Q: A phenylalanine on one of the target's strands sits amid the site, with helices and loops around it. The target is a GCN5-related N-acetyltransferase from Terriglobia, possibly one domain of it, and the binder is an 84-residue minibinder.

Target: MGLLEYIPATRRILRHLSADPQDFAAEHGIHLHELSQSVAQHSLEFMRTFSLETPADWFGYLVVEAETQQMAGTCSFKGPPVDHALEIAYFTFPGFEGRGIGTAMAKFLLERAAQLPGVTAVIAHTSPEPGASTRILEKVGLQLLGPAEEDGIPVWLWKKDLGR

Starting binder: SFEGLSEEEKKERLREIAINAILGLGMQYADNYKQLKKLIQTEPFKKRIKRYMKFAAEEYGVDIEVDDEKVDELIEEFLRRFPQ

This is the structural model for those sequences.
Amino acid sequence: MGLLEYIPATRRILRHLSADPQDFAAEHGIHLHELSQSVAQHSLEFMRTFSLETPADWFGYLVVEAETQQMAGTCSFKGPPVDHALEIAYFTFPGFEGRGIGTAMAKFLLERAAQLPGVTAVIAHTSPEPGASTRILEKVGLQLLGPAEEDGIPVWLWKKDLGR
Amino acid sequence: SFEGLSEEEKKERLREIAINAILGLGMQYADNYKQLKKLIQTEPFKKRIKRYMKFAAEEYGVDIEVDDEKVDELIEEFLRRFPQ
């Protein structure tokens, strides 16, 4: 698996990608995915629920394969920590599965979380079944705490204490 | 922004926001497209999207009745746009 580049998904970056994907792609020298614009649009909607003063550090990244300059996925924190725990999510785009990108994004977010102030744990949610998602979280050191529910959606809750 | 839009333009804008919400909410619990397609077709997820659409329609002042049929149509549209 080749190197990944992580582009901080600031409001400015996301507005550019959302409004004019072709210009964004040309300016950054990257090839977009069919999902790229939709990711930008949703991320802006999600960020609208937070203060404009909330640092970009608590949000996400557009993920690009360095060798091909193809956007291959996205990864993110889901806002500032709650009870000193920072929630992560990551998504590998269609056509890029099976390349270790999900694991790399999870590791990147864990390393980033360890550098952020006030964070003592990382949590994640998965569908409530064994699979690639659960193997990734086990590999990077999160422990399954058990079943939970997020707004009526059954999930499994995972946690890693950062030991700080 | 919804300002200056006709009612038909508002409905179309809301539809695009809802399509993006399917992706965004799905990505919270699925980390690849195969899992996402399975998740978004479940009843709990459809119920969550329905609540989102009702809230968004009210927030942005869109005159539309959000029911289960409209949610099913949105899921079908999402799958047509992103067939992989």

How do they fit together?

A: Every structure and outcome here is a computational prediction, with nothing measured. That phenylalanine, the target's Phe91, meets the binder's Met27, Tyr33 and Leu36. The binder's first helix lies along a target helix, and the loop after it pairs with the target's backbone at Thr92. Each round changes the template, meaning the best binder so far, initially the starting one.

Q: Loop residue Ala30 grazes the target's Tyr90 and Phe91, while Arg51 hydrogen-bonds to the backbone of the target's Asp151. Is A30F+R51W an upgrade?

A: No, a large predicted downgrade. Phe30 rests against the target's Ser127, but Trp51 finds no steady partner, and the binder's Gln28 loses its hydrogen bond to the target's Lys78. Crowding in the loop or the loss of arginine's long polar reach could be responsible.

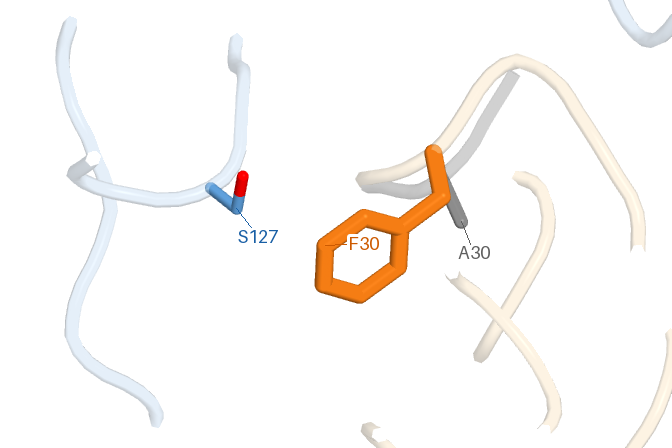
A30F beside the target's Ser127, with the old side chain gray, the new one orange and target residues blue. Each close-up shows one of several predicted models, with close polar atoms joined by dashes; the discussion ignores those that don't recur across predictions.

Q: Next to Ala30, Asp31 lies against the target's Tyr90, hydrogen-bonds to Ser133 and makes the backbone pairing with Thr92. What's A30G+D31L likely to do to binding?

A: Likely diminish it greatly. No reliable bound arrangement emerges, so there are no contacts to read. Glycine may loosen the loop, or a branched hydrophobic leucine may fit badly beside the target's serine.

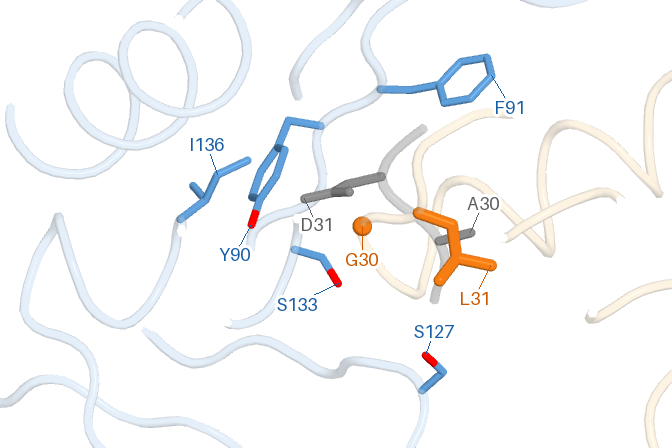
A30G+D31L with the target's Tyr90, Phe91, Ser127, Ser133 and Ile136.

Q: Gly24 in the first helix just brushes the target's His42, as Phe45 in the third does Ile153. My colleague thinks G24P+F45D binds more poorly than the template. Is that true?

A: Yes, far more poorly in the prediction, which cannot place this binder with confidence. Proline disrupts helical hydrogen bonding, and aspartate puts a charge where a ring may support the core, so either could damage the fold.

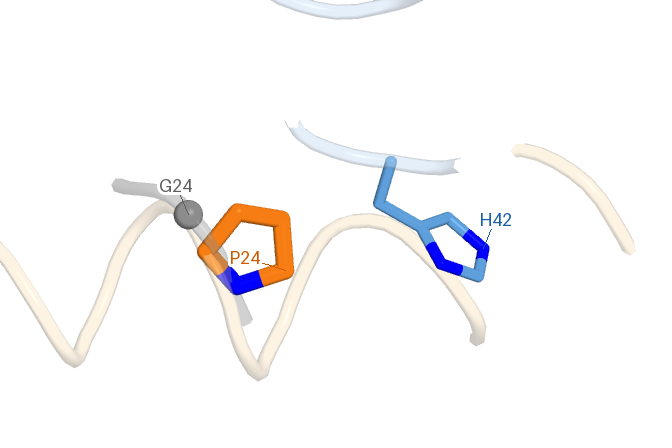
G24P near the target's His42.

Q: Does A30Q+Q84K cost us anything in binding? Ala30 has only its light contacts, and Gln84, at the tail's tip, leans on the target's Pro94.

A: Yes, predicted binding is lost. Gln30 hydrogen-bonds to the target's Ser127, but the binder's Tyr29 loses its own backbone bond there, and Lys84 holds nothing steadily. The new bond may simply displace a more useful one.

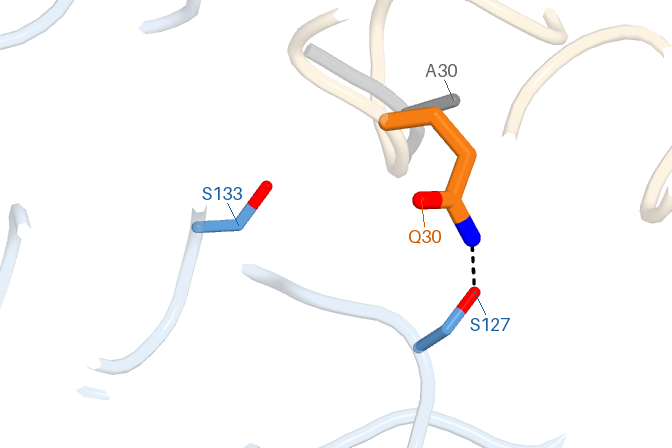
A30Q with the target's Ser127 and Ser133.

Q: Tyr60, on the third helix, hydrogen-bonds to the target's Glu45 and Arg48, and Gln84 touches its Pro94. Is Y60E+Q84W an upgrade?

A: No, more of a sidegrade by prediction. Trp84 spreads its ring over the target's His33, Glu34, Leu35 and Pro94, while Glu60 has no lasting contact and the binder's Asn20 loses some of its hold. Gains and losses may cancel, or both positions may matter little.

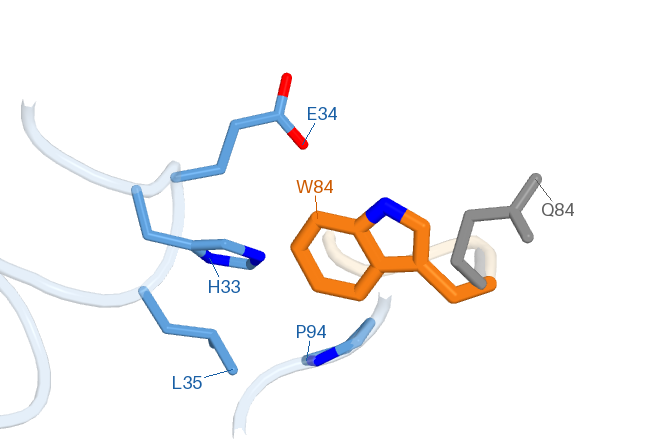
Q84W with the target's His33, Glu34, Leu35 and Pro94.

Q: Met27, late in the first helix, nestles among the target's Val39, Thr74 and Phe91, and Asp31 bonds to its Ser133 and Thr92. What's M27P+D31N likely to do?

A: Likely diminish binding sharply. Pro27 reaches only Phe91. Asn31 keeps the backbone pairing but not the bond to Ser133, and the binder's Asn20 loses its hydrogen bonds. A short, helix-breaking proline replacing a long hydrophobic chain is the natural suspect, though it is not tested alone.

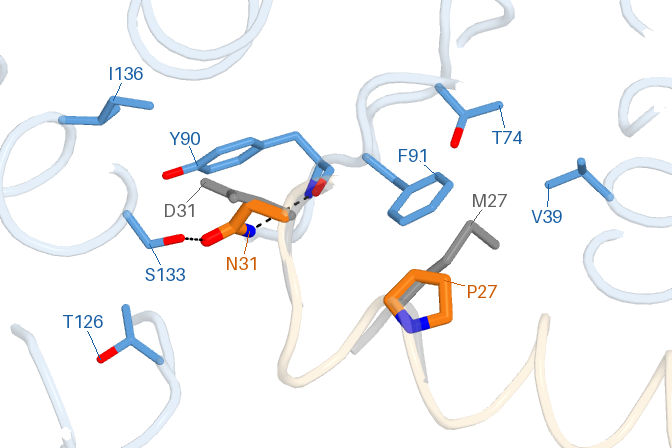
M27P+D31N amid target residues including Val39, Thr74, Tyr90, Phe91 and Ser133.

Q: Asn20, on the first helix, hydrogen-bonds to the target's Ser38 and Gln41, while Arg81, on the fourth, skims its Glu34. Is my colleague right that N20D+R81N binds more poorly?

A: Yes, the prediction sides with your colleague. Asp20 hardly reaches its former partners, Asn81 has none, and the binder's Leu23 and Met27 lose some packing. The first helix seems less well seated, but either change might cause that.

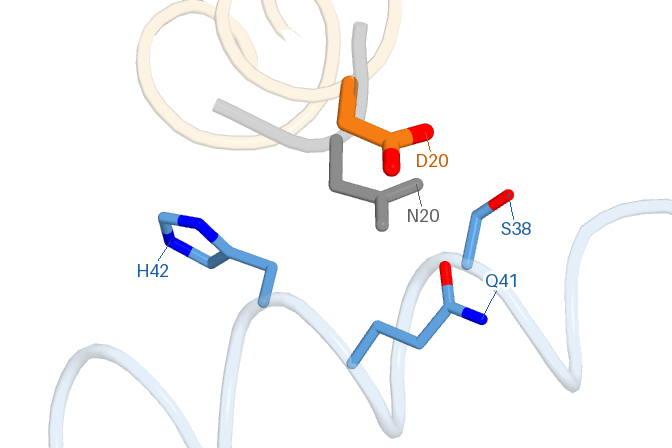
N20D with the target's Ser38, Gln41 and His42.

Q: Leu36, on the second helix, sits against the target's Phe91, and Tyr52, on the third, scarcely meets its Glu45. Does L36I+Y52H cost us anything?

A: Yes, binding is expected to fall. Ile36 still meets Phe91 and His52 has no stable contact, while the binder's Met27 and Gln28 lose their links to the target's Thr74 and Lys78. Isoleucine's branching near the backbone, or the smaller, more polar histidine, may shift how the helices sit.

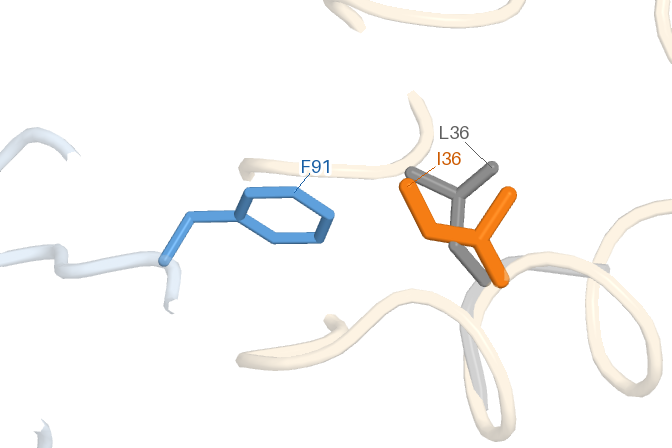
L36I beside the target's Phe91.

Q: Ile17, on the first helix, grazes the target's Glu45, and Tyr60 bonds to that residue and the target's Arg48. Is I17V+Y60H an upgrade?

A: No, a predicted sidegrade. Neither new side chain keeps a steady contact. Tyr60's hydrogen bonds have now gone twice without clear harm, perhaps because water readily substitutes at this edge.

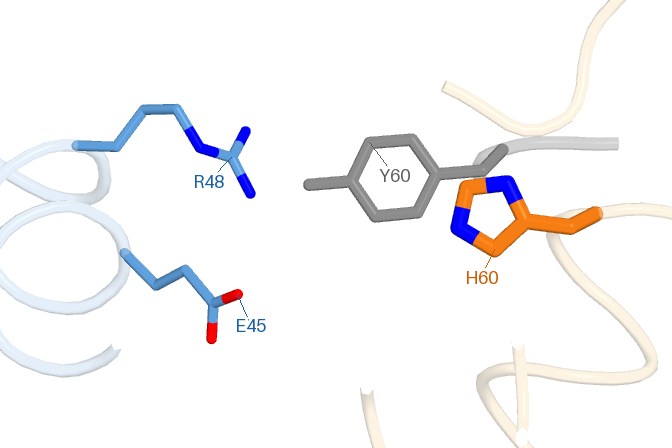
Y60H with the target's Glu45 and Arg48.

Q: Loop residue Asn32 lightly touches the target's Phe91, Thr92, Glu97 and Ala132. Gln35, on the second helix, hydrogen-bonds to its Ser133. What's N32M+Q35L likely to do to binding?

A: Likely diminish it severely, with no dependable docking predicted. Both changes put hydrophobic side chains into fairly polar surroundings, which may leave the target's polar groups without partners.

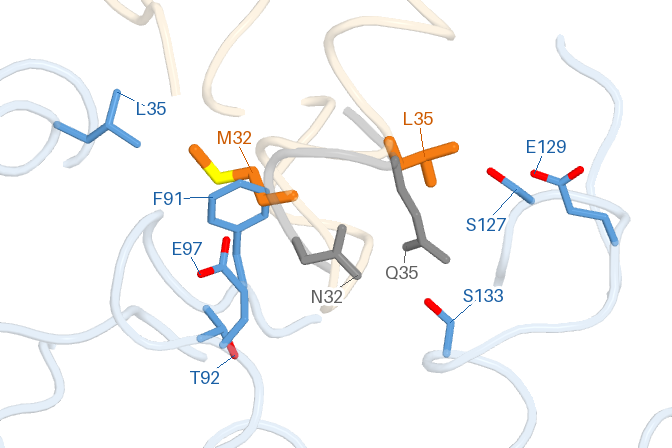
N32M+Q35L laid onto the earlier design's pose, with target residues including Phe91, Thr92, Glu97 and Ser133.

Q: Take Asn20 again, bonded to the target's Ser38 and Gln41, along with Gln84 on its Pro94. My colleague expects N20D+Q84M to bind more poorly. Does it?

A: No, predicted binding is comparable. Asp20 keeps the bond to Ser38 this time, and Met84 covers the target's His33, Glu34, Leu35 and Pro94. Aspartate can therefore be accommodated: either R81N drives the earlier loss, or methionine compensates here.

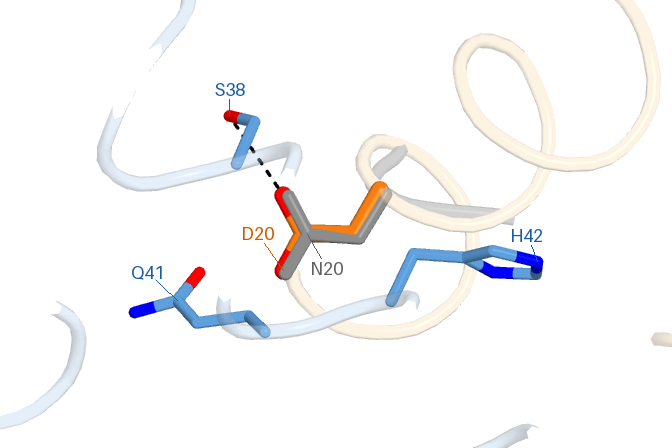
N20D near the target's Ser38, Gln41 and His42.

Q: Gln35 bonds to the target's Ser133, and its neighbor Leu36 touches the target's Phe91. Does Q35L+L36Q cost us binding?

A: Yes, the modelled binding weakens. The binder's Leu35 touches the target's Ser127 but cannot hydrogen-bond through its side chain, and Gln36 sets an amide against Phe91. The swap plausibly mismatches both spots, one polar and one hydrophobic.

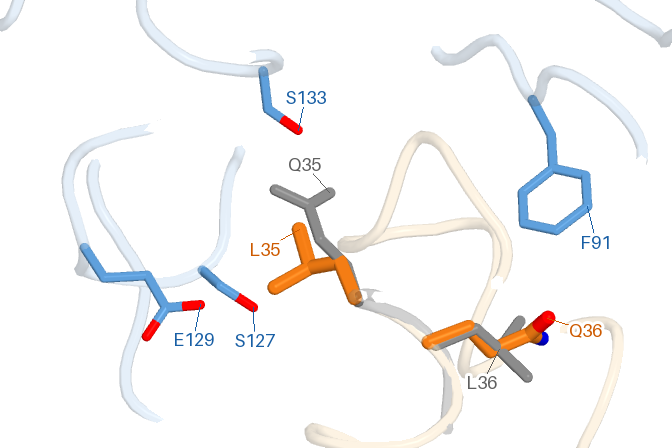
Q35L+L36Q with the target's Phe91, Ser127, Glu129 and Ser133.

Q: Asp31 contacts the target's Tyr90, Thr92 and Ser133, while Phe82, in the tail, lies on the target's Glu34 and Leu35. Is D31G+F82Y an upgrade?

A: Yes, a predicted upgrade, and it becomes the template. Gly31 keeps only the backbone pairing with Thr92, and Tyr82 packs as phenylalanine did. The binder's Gln35 gains a bond to the backbone of Ser133, and its Tyr29 trades a bond to the target's Ser127 for one to Glu150. Dropping the side chain may let the loop settle, which would fit the poor showing of the leucine and asparagine variants, though Tyr82 may contribute too.

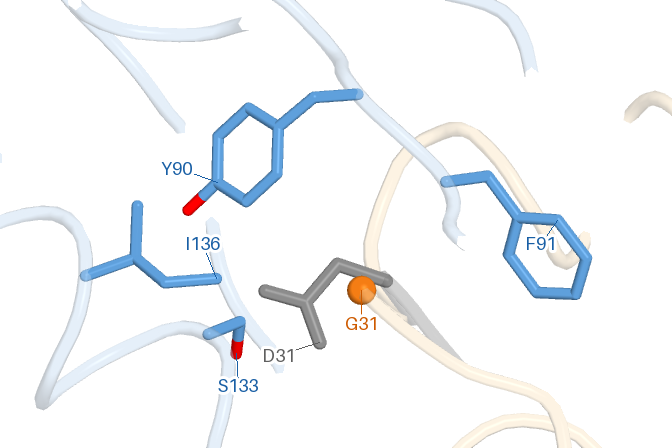
D31G with the target's Tyr90, Phe91, Ser133 and Ile136.

Q: Met27 lies among the target's Val39, Thr74 and Phe91, and Tyr33, on the second helix, meets its Phe91 and Pro94. What's M27F+Y33I likely to do?

A: Likely diminish binding a great deal. Ile33 keeps the same partners. Phe27 retains Val39 and Phe91 but exchanges Thr74 for the target's Ser38 and His42, while the binder's Leu23 comes off Ser38 and Val39. The rigid ring may wedge the helix away, and losing the aromatic Tyr33 may also hurt.

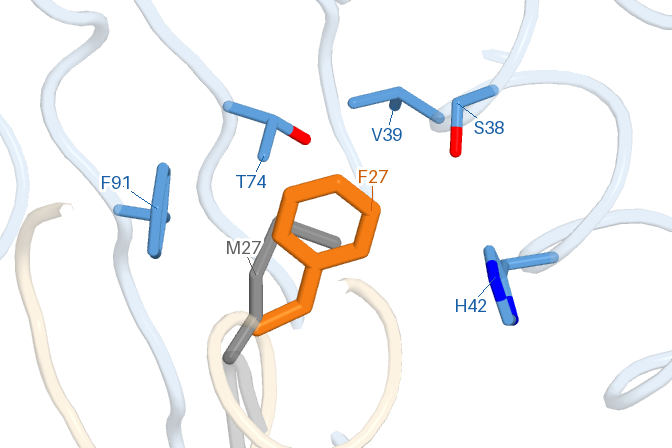
M27F with the target's Ser38, Val39, His42, Thr74 and Phe91.

Q: In this template Asn32 rests on the target's Glu97, and Ala56, on the third helix, has no steady target contact. Does N32D+A56V bind more poorly, as my colleague thinks?

A: No, it is predicted to bind more strongly and takes over as the template. Asp32 touches the target's Ala132 instead, perhaps repelled by Glu97, and the binder's Leu25 gains contact with the target's His42. Val56 stays off the target but might firm up the fold. The contacts do not settle which change helps.

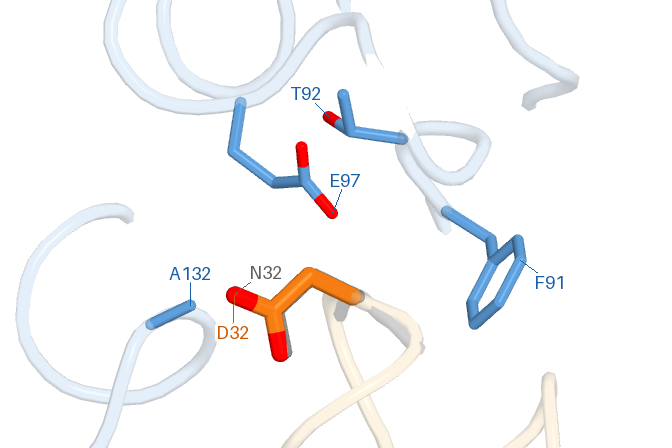
N32D with the target's Phe91, Thr92, Glu97 and Ala132.

Q: Ala18, on the first helix, makes no lasting target contact, and Tyr60 now only brushes the target's Arg48. Does A18G+Y60E cost us anything?

A: No cost; predicted binding holds, and the template stays. Gly18 remains out of contact, while Glu60 forms a salt bridge with that arginine. An exposed charge pair may be worth little, or glycine's weaker helix preference may offset it.

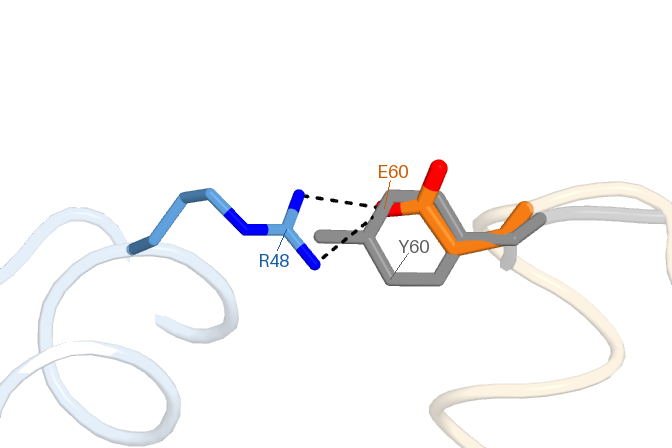
Y60E beside the target's Arg48.

Q: With Tyr60 still brushing that arginine, and the tail's Pro83 lacking a regular partner, is Y60E+P83L an upgrade?

A: No, a predicted downgrade. The salt bridge is absent, Leu83 merely skims the target's Glu34, and first-helix contacts with the target's Ser38, His42 and Glu45 slip. Since Y60E is tolerated in other pairings, suspicion falls on losing a proline that may stiffen the tail.

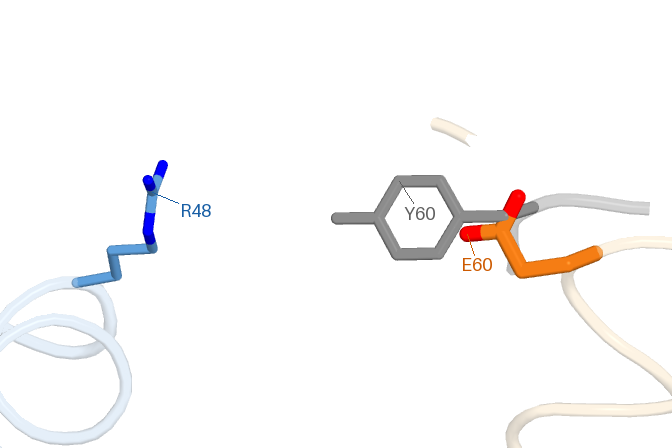
Y60E near the target's Arg48.

Q: Gln35 touches the target's Gly131 and bonds to Ser133, including its backbone, while Tyr60 remains marginal. What's Q35E+Y60E likely to do to binding?

A: Likely nothing, so the template stands. Glu35 preserves the bonds to Ser133, and Glu60 has no steady contact. Unlike leucine, glutamate accepts hydrogen bonds with the same reach as glutamine, which is probably what this spot needs.

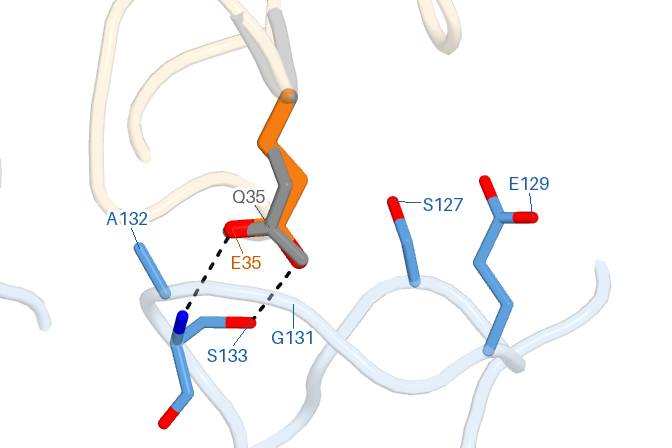
Q35E with the target's Ser127, Glu129, Gly131, Ala132 and Ser133.

Q: Which design comes out best overall?

A: The one carrying D31G+F82Y and N32D+A56V. It is predicted to bind better than the start, with a confidently modelled interface.

Final binder: SFEGLSEEEKKERLREIAINAILGLGMQYAGDYKQLKKLIQTEPFKKRIKRYMKFVAEEYGVDIEVDDEKVDELIEEFLRRYPQ

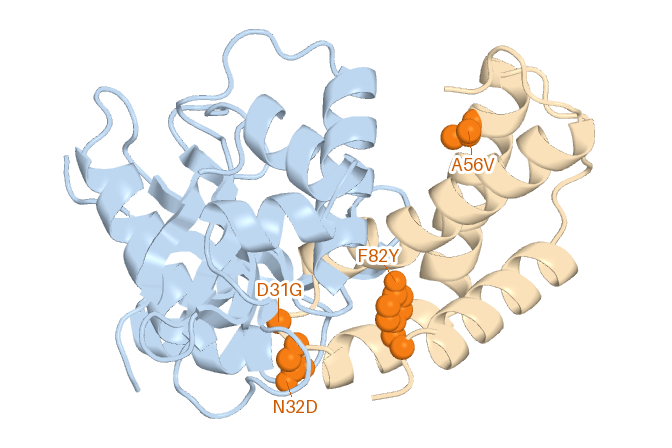
The whole final complex, with the target pale blue, the binder pale orange and side chains that differ from the start as orange spheres.

Q: What does this target want from a binder?

A: The predictions favor hydrophobic cover for the target's Phe91 and Val39, supplied by the binder's Leu23, flexible Met27, aromatic Tyr33 and Leu36. In the loop they favor alanine at 30, glycine at 31 for backbone pairing with the target's Thr92, and a short polar residue such as aspartate at 32. Position 35 suits glutamine or glutamate facing the target's Ser133, and position 20 a small hydrogen-bonding side chain facing its Ser38.

The binder's Tyr29 lies against the target's His125, Ile153 and Val155, while the binder's Lys38 and Arg48 pair with the target's Glu129 and Asp151. These three are never varied, so their importance is inferred from contacts alone. In the tail, an aromatic at 82 covers the target's Leu35, whereas extra contacts from 84, or from 60 on the third helix, bring no clear predicted gain.

Because changes come in pairs, individual blame is uncertain. Still, the predictions favor avoiding proline in the first helix, bulk at 30 and 31, a rigid ring at 27, hydrophobic residues at 32 and 35, a polar one at 36, and the loss of Pro83.